# Mutating a nanobody against a Hymenobacter STAS/SEC14 domain-containing protein

Target, the Hymenobacter STAS/SEC14 domain-containing protein: MLRLLYHSPTLSIEADEYHGWLYANWRHVPGLPAVQGGCAAILDCLQQTGYCRILNDNRLVCSLWAEAAEWVGRTFMPQLDAAGVRHLAWINARSMYGRLSSSQAVAYTERPHTRLFDDYAEAVAWLRAAEGP

Starting nanobody, numbered sequentially along the chain: QVQLVETGGGLVQAGGSLRLSCATSGFTVSNYIMGWYRQAPGKERELVASINKRGRLYYADSVKGRFTISRDNAKNTISLEMNSLKPDDTAVYYCNILGGLSLGGGNWGQGTQVTVSS

Predicted structure:
């Protein structure tokens, strides 16, 4: 069901072949270079799969810096839109700093259509209902 | 080895036009999402246009209707036609693959300077 596409200390990316979306599971994010590297890996996986929906899981993430949030929102989100992503379900980090960083990143972007969730099942339900393209 | 060479930049007056070209080697452009980026002094590099494997186009809001990206698969090149140029379009322009880690990453060319005078 899930097929591993990419793995590093900070990020695993799997193709969810049943739902037809990328599952990105982040952890141990030490700084902006790790965020940037993981984002480039997501773009490569999108090119491999052609999927237009992403389930982005931050439950294991430490806090993000304000500069990382702005970079994600202003630089990476347009690249996701360009890559064909229409919907991004973003599961919040459990830490309060990670939640703030996610909220900031989403505030910079109108595309792709992004929603924050605390609950995995709610994120999956929303993403299923979103139906691509 | 992956190489990208940007050409076609220059100095133009506001309202003018330029056509940028990106010569590539070490990969086939039609197998990747290709983009044109620009970087003004003191700012982050930003994506301004892209073309995906199937020909779907993306443009940043700031350039929609003025810029056109195209791909020539036979020449393995990407081009950017820039019309109605504004001083705010002044930047170094680069082409590259979106992502690109599978090809080693960090394959930026030297870029080509575009300067738009008011």
């Amino acid at each position: 069901m899930l097929r591993l596409l990419y793995h590093s200390p900070t990020l695993s990316i799997e193709a969810d072949e049943y739902h037809g979306w990328l599952y990105a599971n982040w952890r141990h994010v030490p700084g902006l270079p790790a965020v940037q590297g993981g984002c480039a890996a997501i773009l490569d996986c999108l090119q491999q799969t052609g999927y237009c929906r992403i389930l982005n899981d931050n439950r294991l993430v430490c806090s993000l810096w304000a500069e990382a949030a702005e970079w994600v929102g202003r630089t990476f989100m347009p690249q996701l839109d360009a890559a064909g992503v229409r919907h991004l379900a973003w599961i919040n980090a459990r830490s309060m700093y990670g939640r703030l960083s996610s909220s900031q990143a989403v505030a910079y972007t109108e595309r792709p259509h992004t929603r924050l969730f605390d609950d995995y099942a709610e994120a999956v339900a929303w993403l299923r209902a979103a139906e691509g393209p | 080895q992956v190489q990208l060479v940007e050409t076609g930049g220059g100095l133009v007056q506001a309202g003018g036009s330029l056509r940028l070209s990106c010569a590539t080697s070490g990969f086939t452009v039609s197998n990747y999402i290709m983009g044109w980026y620009r970087q003004a002094p003191g700012k982050e590099r930003e994506l301004v246009a892209s073309i995906n494997k199937r020909g779907r186009l993306y443009y940043a809001d700031s350039v929609k209707g003025r810029f056109t990206i195209s791909r020539d698969n036979a020449k393995n090149t990407i081009s950017l036609e820039m019309n109605s140029l504004k001083p705010d379009d002044t930047a170094v322009y680069y082409c590259n693959i979106l992502g690109g880690l599978s090809l080693g990453g960090g394959n930026w060319g030297q870029g080509t300077q575009v300067t738009v005078s008011s």

All structures and outcomes here were computed rather than measured.

## Design 1: R56→Y, L98→Y

In predicted binding, R56→Y with L98→Y was a step backward from the starting nanobody, which remained the template. In CDR2, Y56 removed a like-charge pairing with target R86 and hydrogen-bonded to target D81. In CDR3, Y98 settled against target Q79, A82 and A83. However, binder L47 lost its packing on target Q79, and binder K53 its bond to target Q47; such losses may have outweighed the gains.

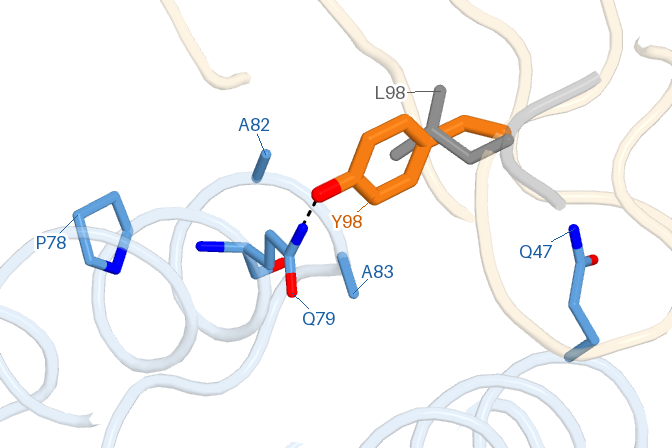
L98→Y near target Q47, Q79 and A82, overlaid on the new pose, with the old side chain gray, the new one orange and target residues blue. Throughout, dashed lines are the polar contacts of just the one model drawn; only those that persist from model to model count as bonds in the text.

## Design 2: S50→L, Y58→F

In the modelled complex, the S50→L, Y58→F variant bound more favorably and became the template. In CDR2, S50 had only grazed target A82, whereas L50 lay against P78, Q79 and A82, plausibly covering that helix better. F58 moved from target D81 and A82 to P78. The nanobody also shifted, and its framework Y37 gained a hydrogen bond to target Q79.

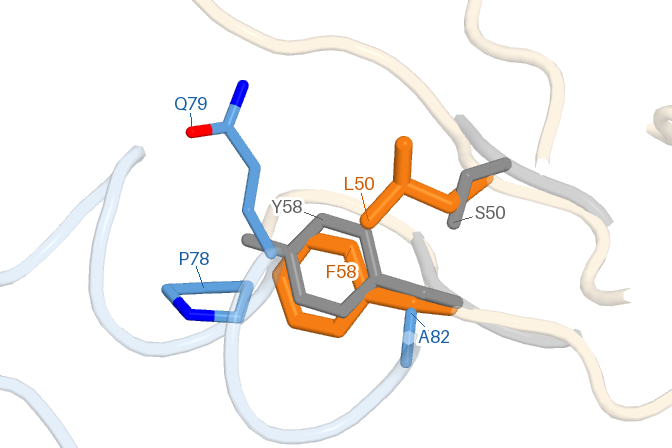
Y58→F and S50→L beside target P78, Q79 and A82, overlaid on the new pose.

## Design 3: Y32→Q, K53→L, R56→K, L101→K

For Y32→Q, K53→L, R56→K and L101→K, predicted binding was sharply down, and no reliable complex emerged. In the template, binder R56 had formed a salt bridge with target D81, and binder L101 had rested on target D44. Disturbing either could have hurt, but the mutations cannot be separated.

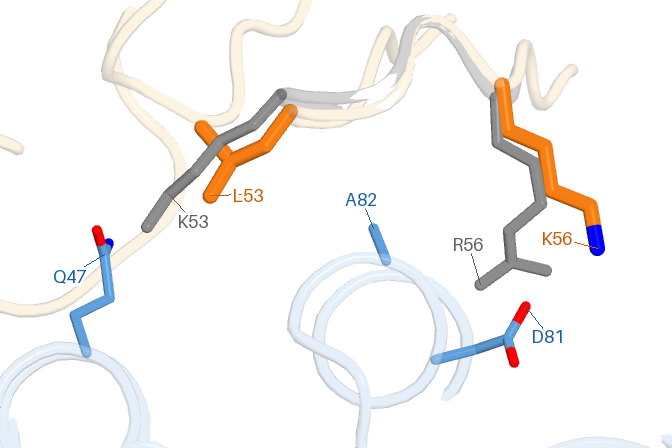
R56→K and K53→L near target Q47, D81 and A82, on the template's pose.

## Design 4: F58→W, L98→F

Modelling F58→W with L98→F gave severely impaired binding. Binder F58 had touched target P78, while binder L98 had sat against target L43 and Q79. Both replacements added bulk, but the variant could not be placed with confidence, so no new contacts explain the result.

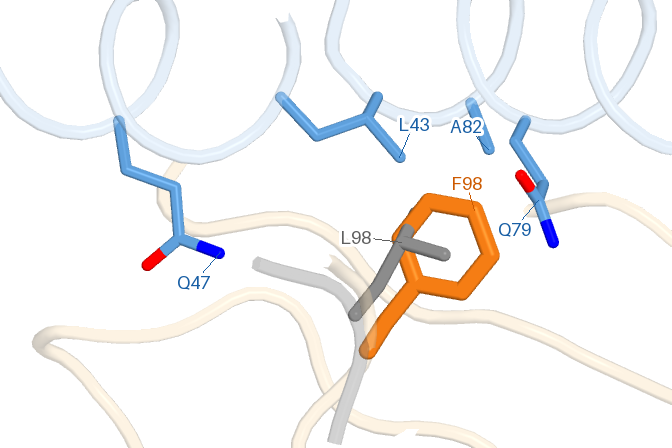
L98→F among target L43, Q47, Q79 and A82.

## Design 5: L50→F, L98→M

L50→F with L98→M was a large step backward in predicted binding, leaving the nanobody's position uncertain. Both leucines had leaned on target Q79. A rigid ring and a longer, flexible chain may have fitted poorly around that shared spot.

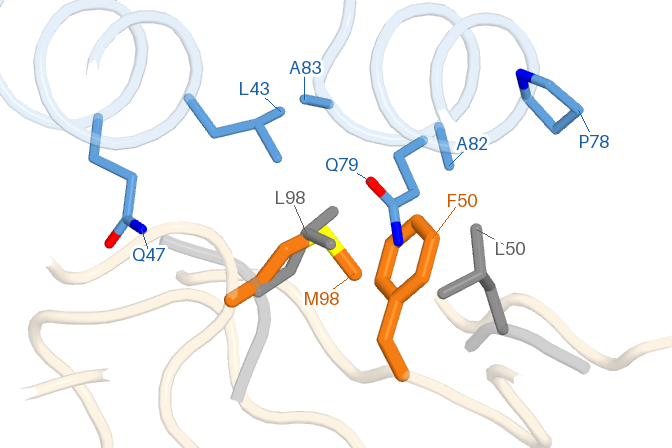
L98→M and L50→F near target L43, P78, Q79 and A82.

## Design 6: N52→L, L101→F

In simulation, the N52→L, L101→F variant bound far less favorably than the template and found no dependable orientation. Binder N52, in CDR2, had hydrogen-bonded to the backbone of target A82, which a leucine side chain cannot do. The ring at binder position 101 may also have disturbed CDR3's hold on target D44.

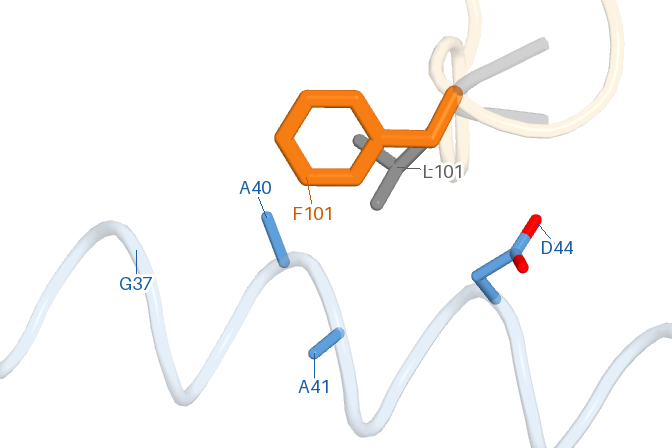
L101→F near target A40, A41 and D44, on the template's pose.

## Design 7: L50→S, N52→Q

With L50→S and N52→Q, computed binding fell steeply, and the docking was unresolved. Serine presumably gave up leucine's packing on target P78 and Q79, while glutamine's extra carbon could have misaligned the bond to target A82.

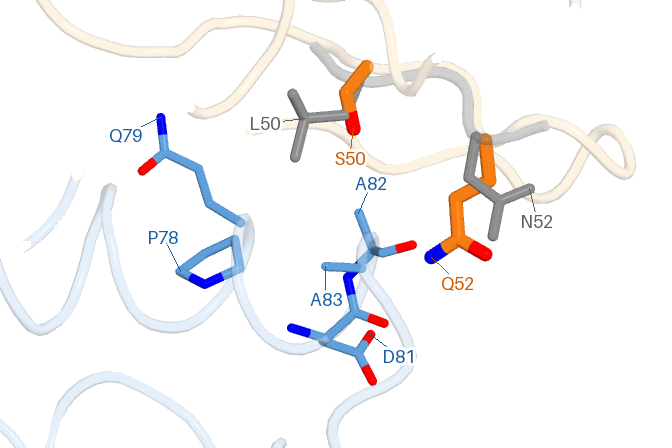
N52→Q and L50→S beside target P78, Q79 and A82, on the template's pose.

## Design 8: Y32→W, L50→S, F58→H, L98→F

The prediction for Y32→W, L50→S, F58→H and L98→F was improved binding, and all four were carried forward. F98 kept leucine's contacts with target L43, Q47 and Q79 and also reached A82. H58 hydrogen-bonded to target D81. W32 only brushed the target, but in the shifted pose its CDR1 neighbor I33 regained a backbone bond to target Q47.

Both L50→S and L98→F had appeared in losing designs, so their effects seem to depend on context. Perhaps the small serine left room for F98 near target A82.

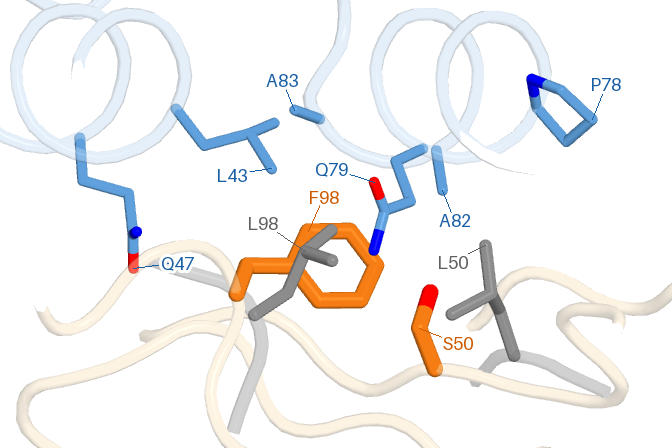
L98→F and L50→S among target L43, Q47, Q79 and A82.

## Design 9: G99→K, L101→I

In modelled binding, G99→K with L101→I was a major setback. Binder G99 had lain close to target A40, L43, D44 and Q47, but lysine found no stable partner. Binder L101 had covered target Y6, A40 and A41 and bonded through its backbone to D44; I101 instead met target C39, L43 and W71. The pose shifted and framework bonds to target T75 and Q79 disappeared, suggesting that the altered CDR3 no longer fitted its original seat.

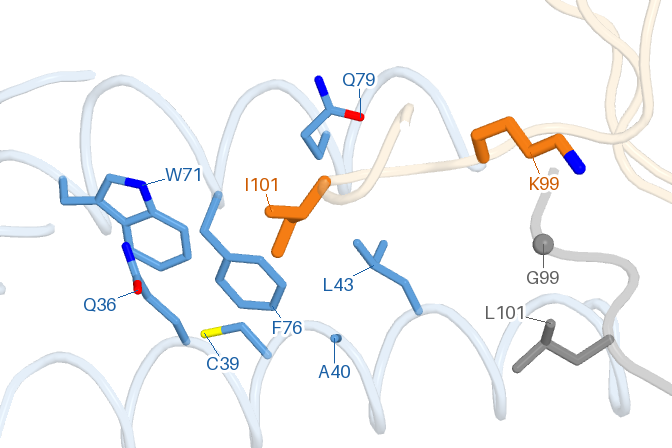
L101→I and G99→K near target C39, A40, L43 and W71, overlaid on the new pose.

## Design 10: K53→H, G99→Y, L101→I, S102→T

The K53→H, G99→Y, L101→I, S102→T variant was computed to bind much less favorably, without a trustworthy pose. Binder K53 had bonded to the backbone of target Q47, and the backbones of binder L101 and S102 to target D44. A bulky replacement for glycine, followed by two β-branched residues, may have distorted the CDR3 loop.

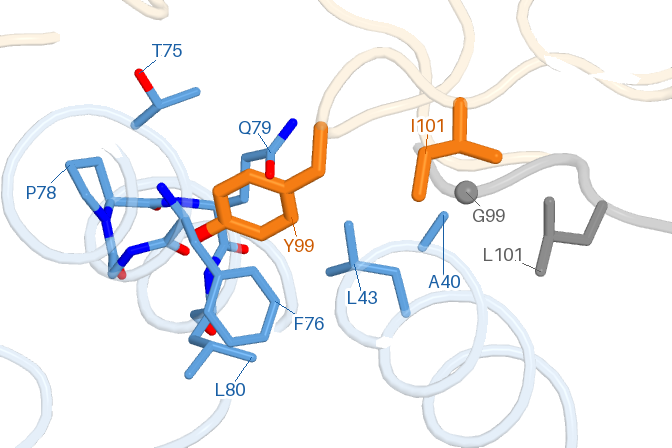
L101→I and G99→Y near target A40, L43 and Q79, on the template's pose.

## Design 11: R54→G, H58→W

For R54→G with H58→W, predicted binding was up, making this the new template. W58 preserved histidine's hydrogen bond to target D81 and its packing on D81 and A82, while extending to P78. An indole offers both an NH donor and a broad face, which probably suited this patch. Binder position 54 made no lasting contact before or after, although glycine could have helped indirectly.

W58 and F98 had fared badly together in design 4, where the differences included leucine at binder position 50.

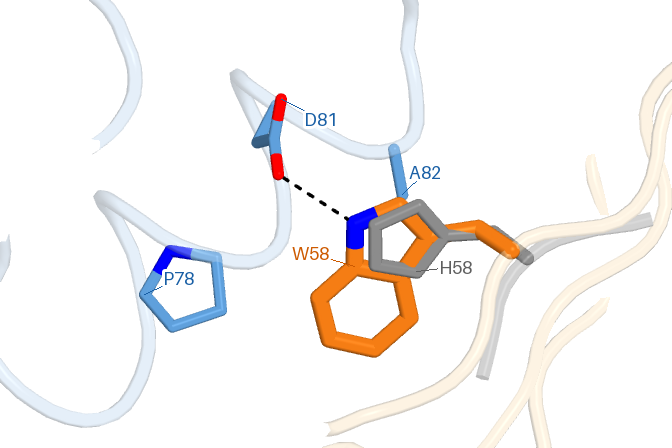
H58→W against target P78, D81 and A82.

## Design 12: W32→T, I33→T

The calculation for W32→T with I33→T showed greatly weakened binding. Both CDR1 residues had packed against target Q47 in the template, whereas the threonines hardly reached it. Target Q47 also lost its hydrogen bonds with binder residues 33, 53 and 98, so the larger hydrophobic side chains may have supported a network spanning all three CDRs.

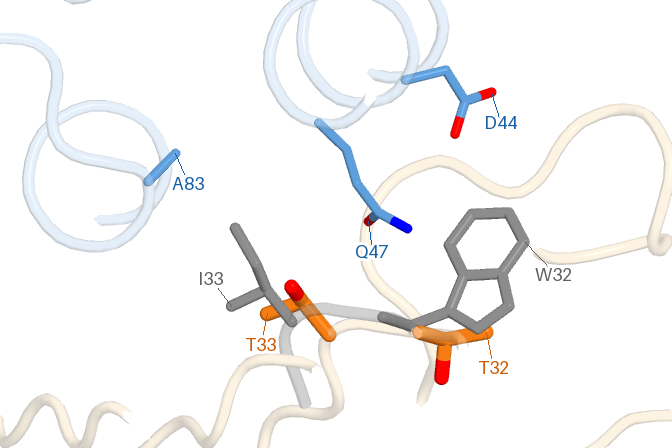
I33→T and W32→T near target D44, Q47 and A83.

## Design 13: I33→F, S50→R, F98→Y, G99→Y

Together, I33→F, S50→R, F98→Y and G99→Y were a large loss in expected binding, and no convincing arrangement was found. Each mutation enlarged a residue already near target Q47 or A82, so crowding is a reasonable guess.

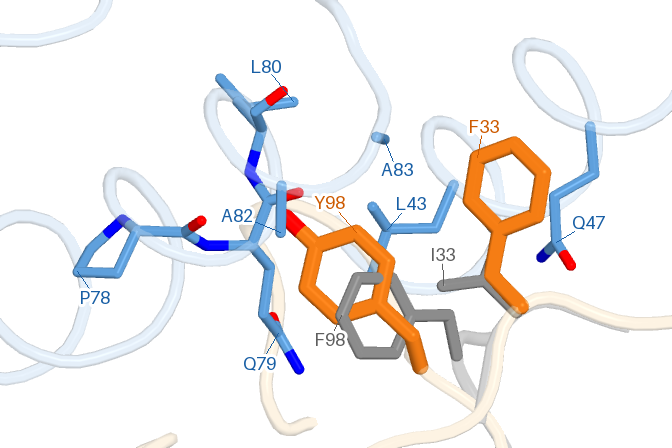
F98→Y and I33→F near target L43, Q47, A82 and A83, on the template's pose.

## Design 14: S50→A, L101→Y

In the simulated complex, the S50→A, L101→Y variant bound about as favorably as the template, which was retained. Alanine, like serine, just skimmed target A82. Y101 lay on target Q36, G37 and A40, giving up the contact with A41 and the backbone bond to D44. The new packing may have offset those losses.

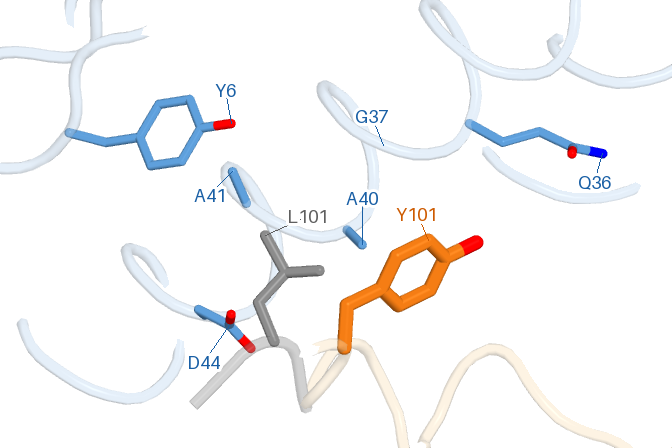
L101→Y beside target Q36, G37, A40, A41 and D44.

## Design 15: S50→G, F98→A

With S50→G and F98→A, predicted binding dropped a long way. A98 still touched target Q79 but lost L43, A82 and the backbone bond to Q47, while G50 made no persistent contact. Removing the ring probably left a gap between the two target helices, though the glycine may have contributed.

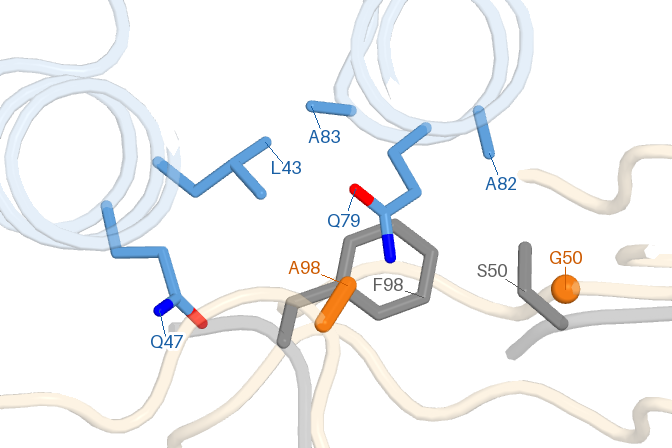
F98→A and S50→G among target L43, Q47, Q79 and A82.

## Design 16: W32→Y, R56→S, W58→Y, F98→L

Modelling W32→Y, R56→S, W58→Y and F98→L indicated much poorer binding. Three mutations restored starting residues, and each shed contacts. Y32 scarcely met target Q47, Y58 lost target P78 and the bond to D81, and L98 kept only its backbone bond to target Q47. Binder position 56 had no steady partner either way, so reduced packing seems the likelier cause.

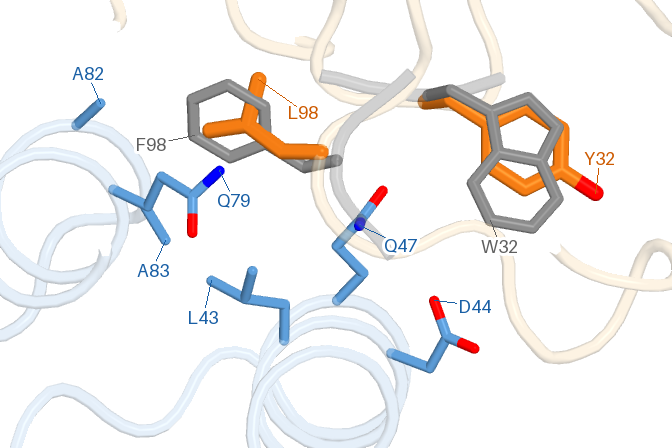
F98→L and W32→Y near target L43, Q47, Q79 and A82.

## Design 17: W58→L, F98→Y

In computed binding, W58→L with F98→Y fell far behind the template, and the complex was poorly defined. Leucine could not reproduce tryptophan's hydrogen bond to target D81. Tyrosine added a hydroxyl that may have been awkward to accommodate near target L43 and A82.

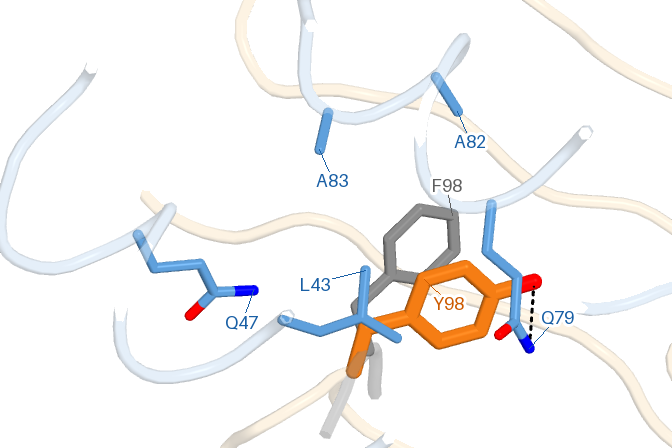
F98→Y among target L43, Q47, Q79 and A82.

## The best design and what the target wants

Design 11 was the best overall, with a confidently modelled interface and far better predicted binding than the start. It carried Y32→W, R54→G, Y58→W and L98→F, with position 50 back at serine.

Final sequence: QVQLVETGGGLVQAGGSLRLSCATSGFTVSNWIMGWYRQAPGKERELVASINKGGRLWYADSVKGRFTISRDNAKNTISLEMNSLKPDDTAVYYCNIFGGLSLGGGNWGQGTQVTVSS

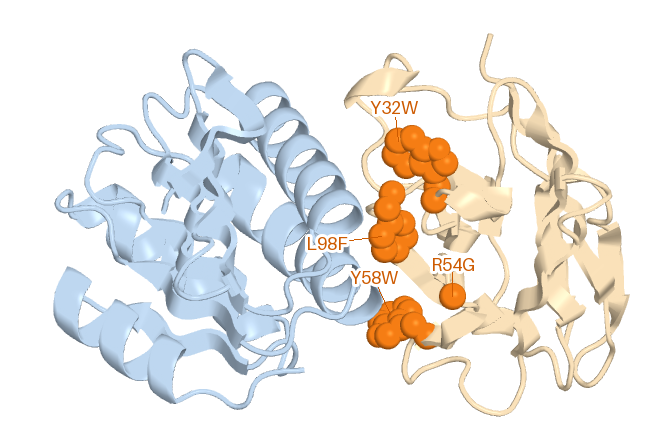
The whole final complex, with the target pale blue, the binder pale orange and side chains that differ from the start as orange spheres.

The predictions favor aromatic packing across two target helices, although no mutation was tested alone. At binder position 98, they favor phenylalanine bridging target L43, Q79 and A82. At binder position 58, they favor tryptophan, covering target P78 and A82 while donating a hydrogen bond to D81. Large hydrophobic residues at binder positions 32 and 33 appear to support the bonding around target Q47, to which binder K53 also contributes.

Around that core, the models favor a small serine or alanine at binder position 50, and a glycine-rich CDR3 whose backbone can reach target D44. Leucine or tyrosine at binder position 101 can cover target A40. Framework Y37, R45 and L47 are worth preserving for their contacts with target T75, P78 and Q79.

The predictions disfavor combinations that enlarge binder G99, replace N52, put threonines at positions 32 and 33, or exchange F98 for a smaller residue or tyrosine. Binder positions 50, 58 and 98 face the same target helix and are best chosen together.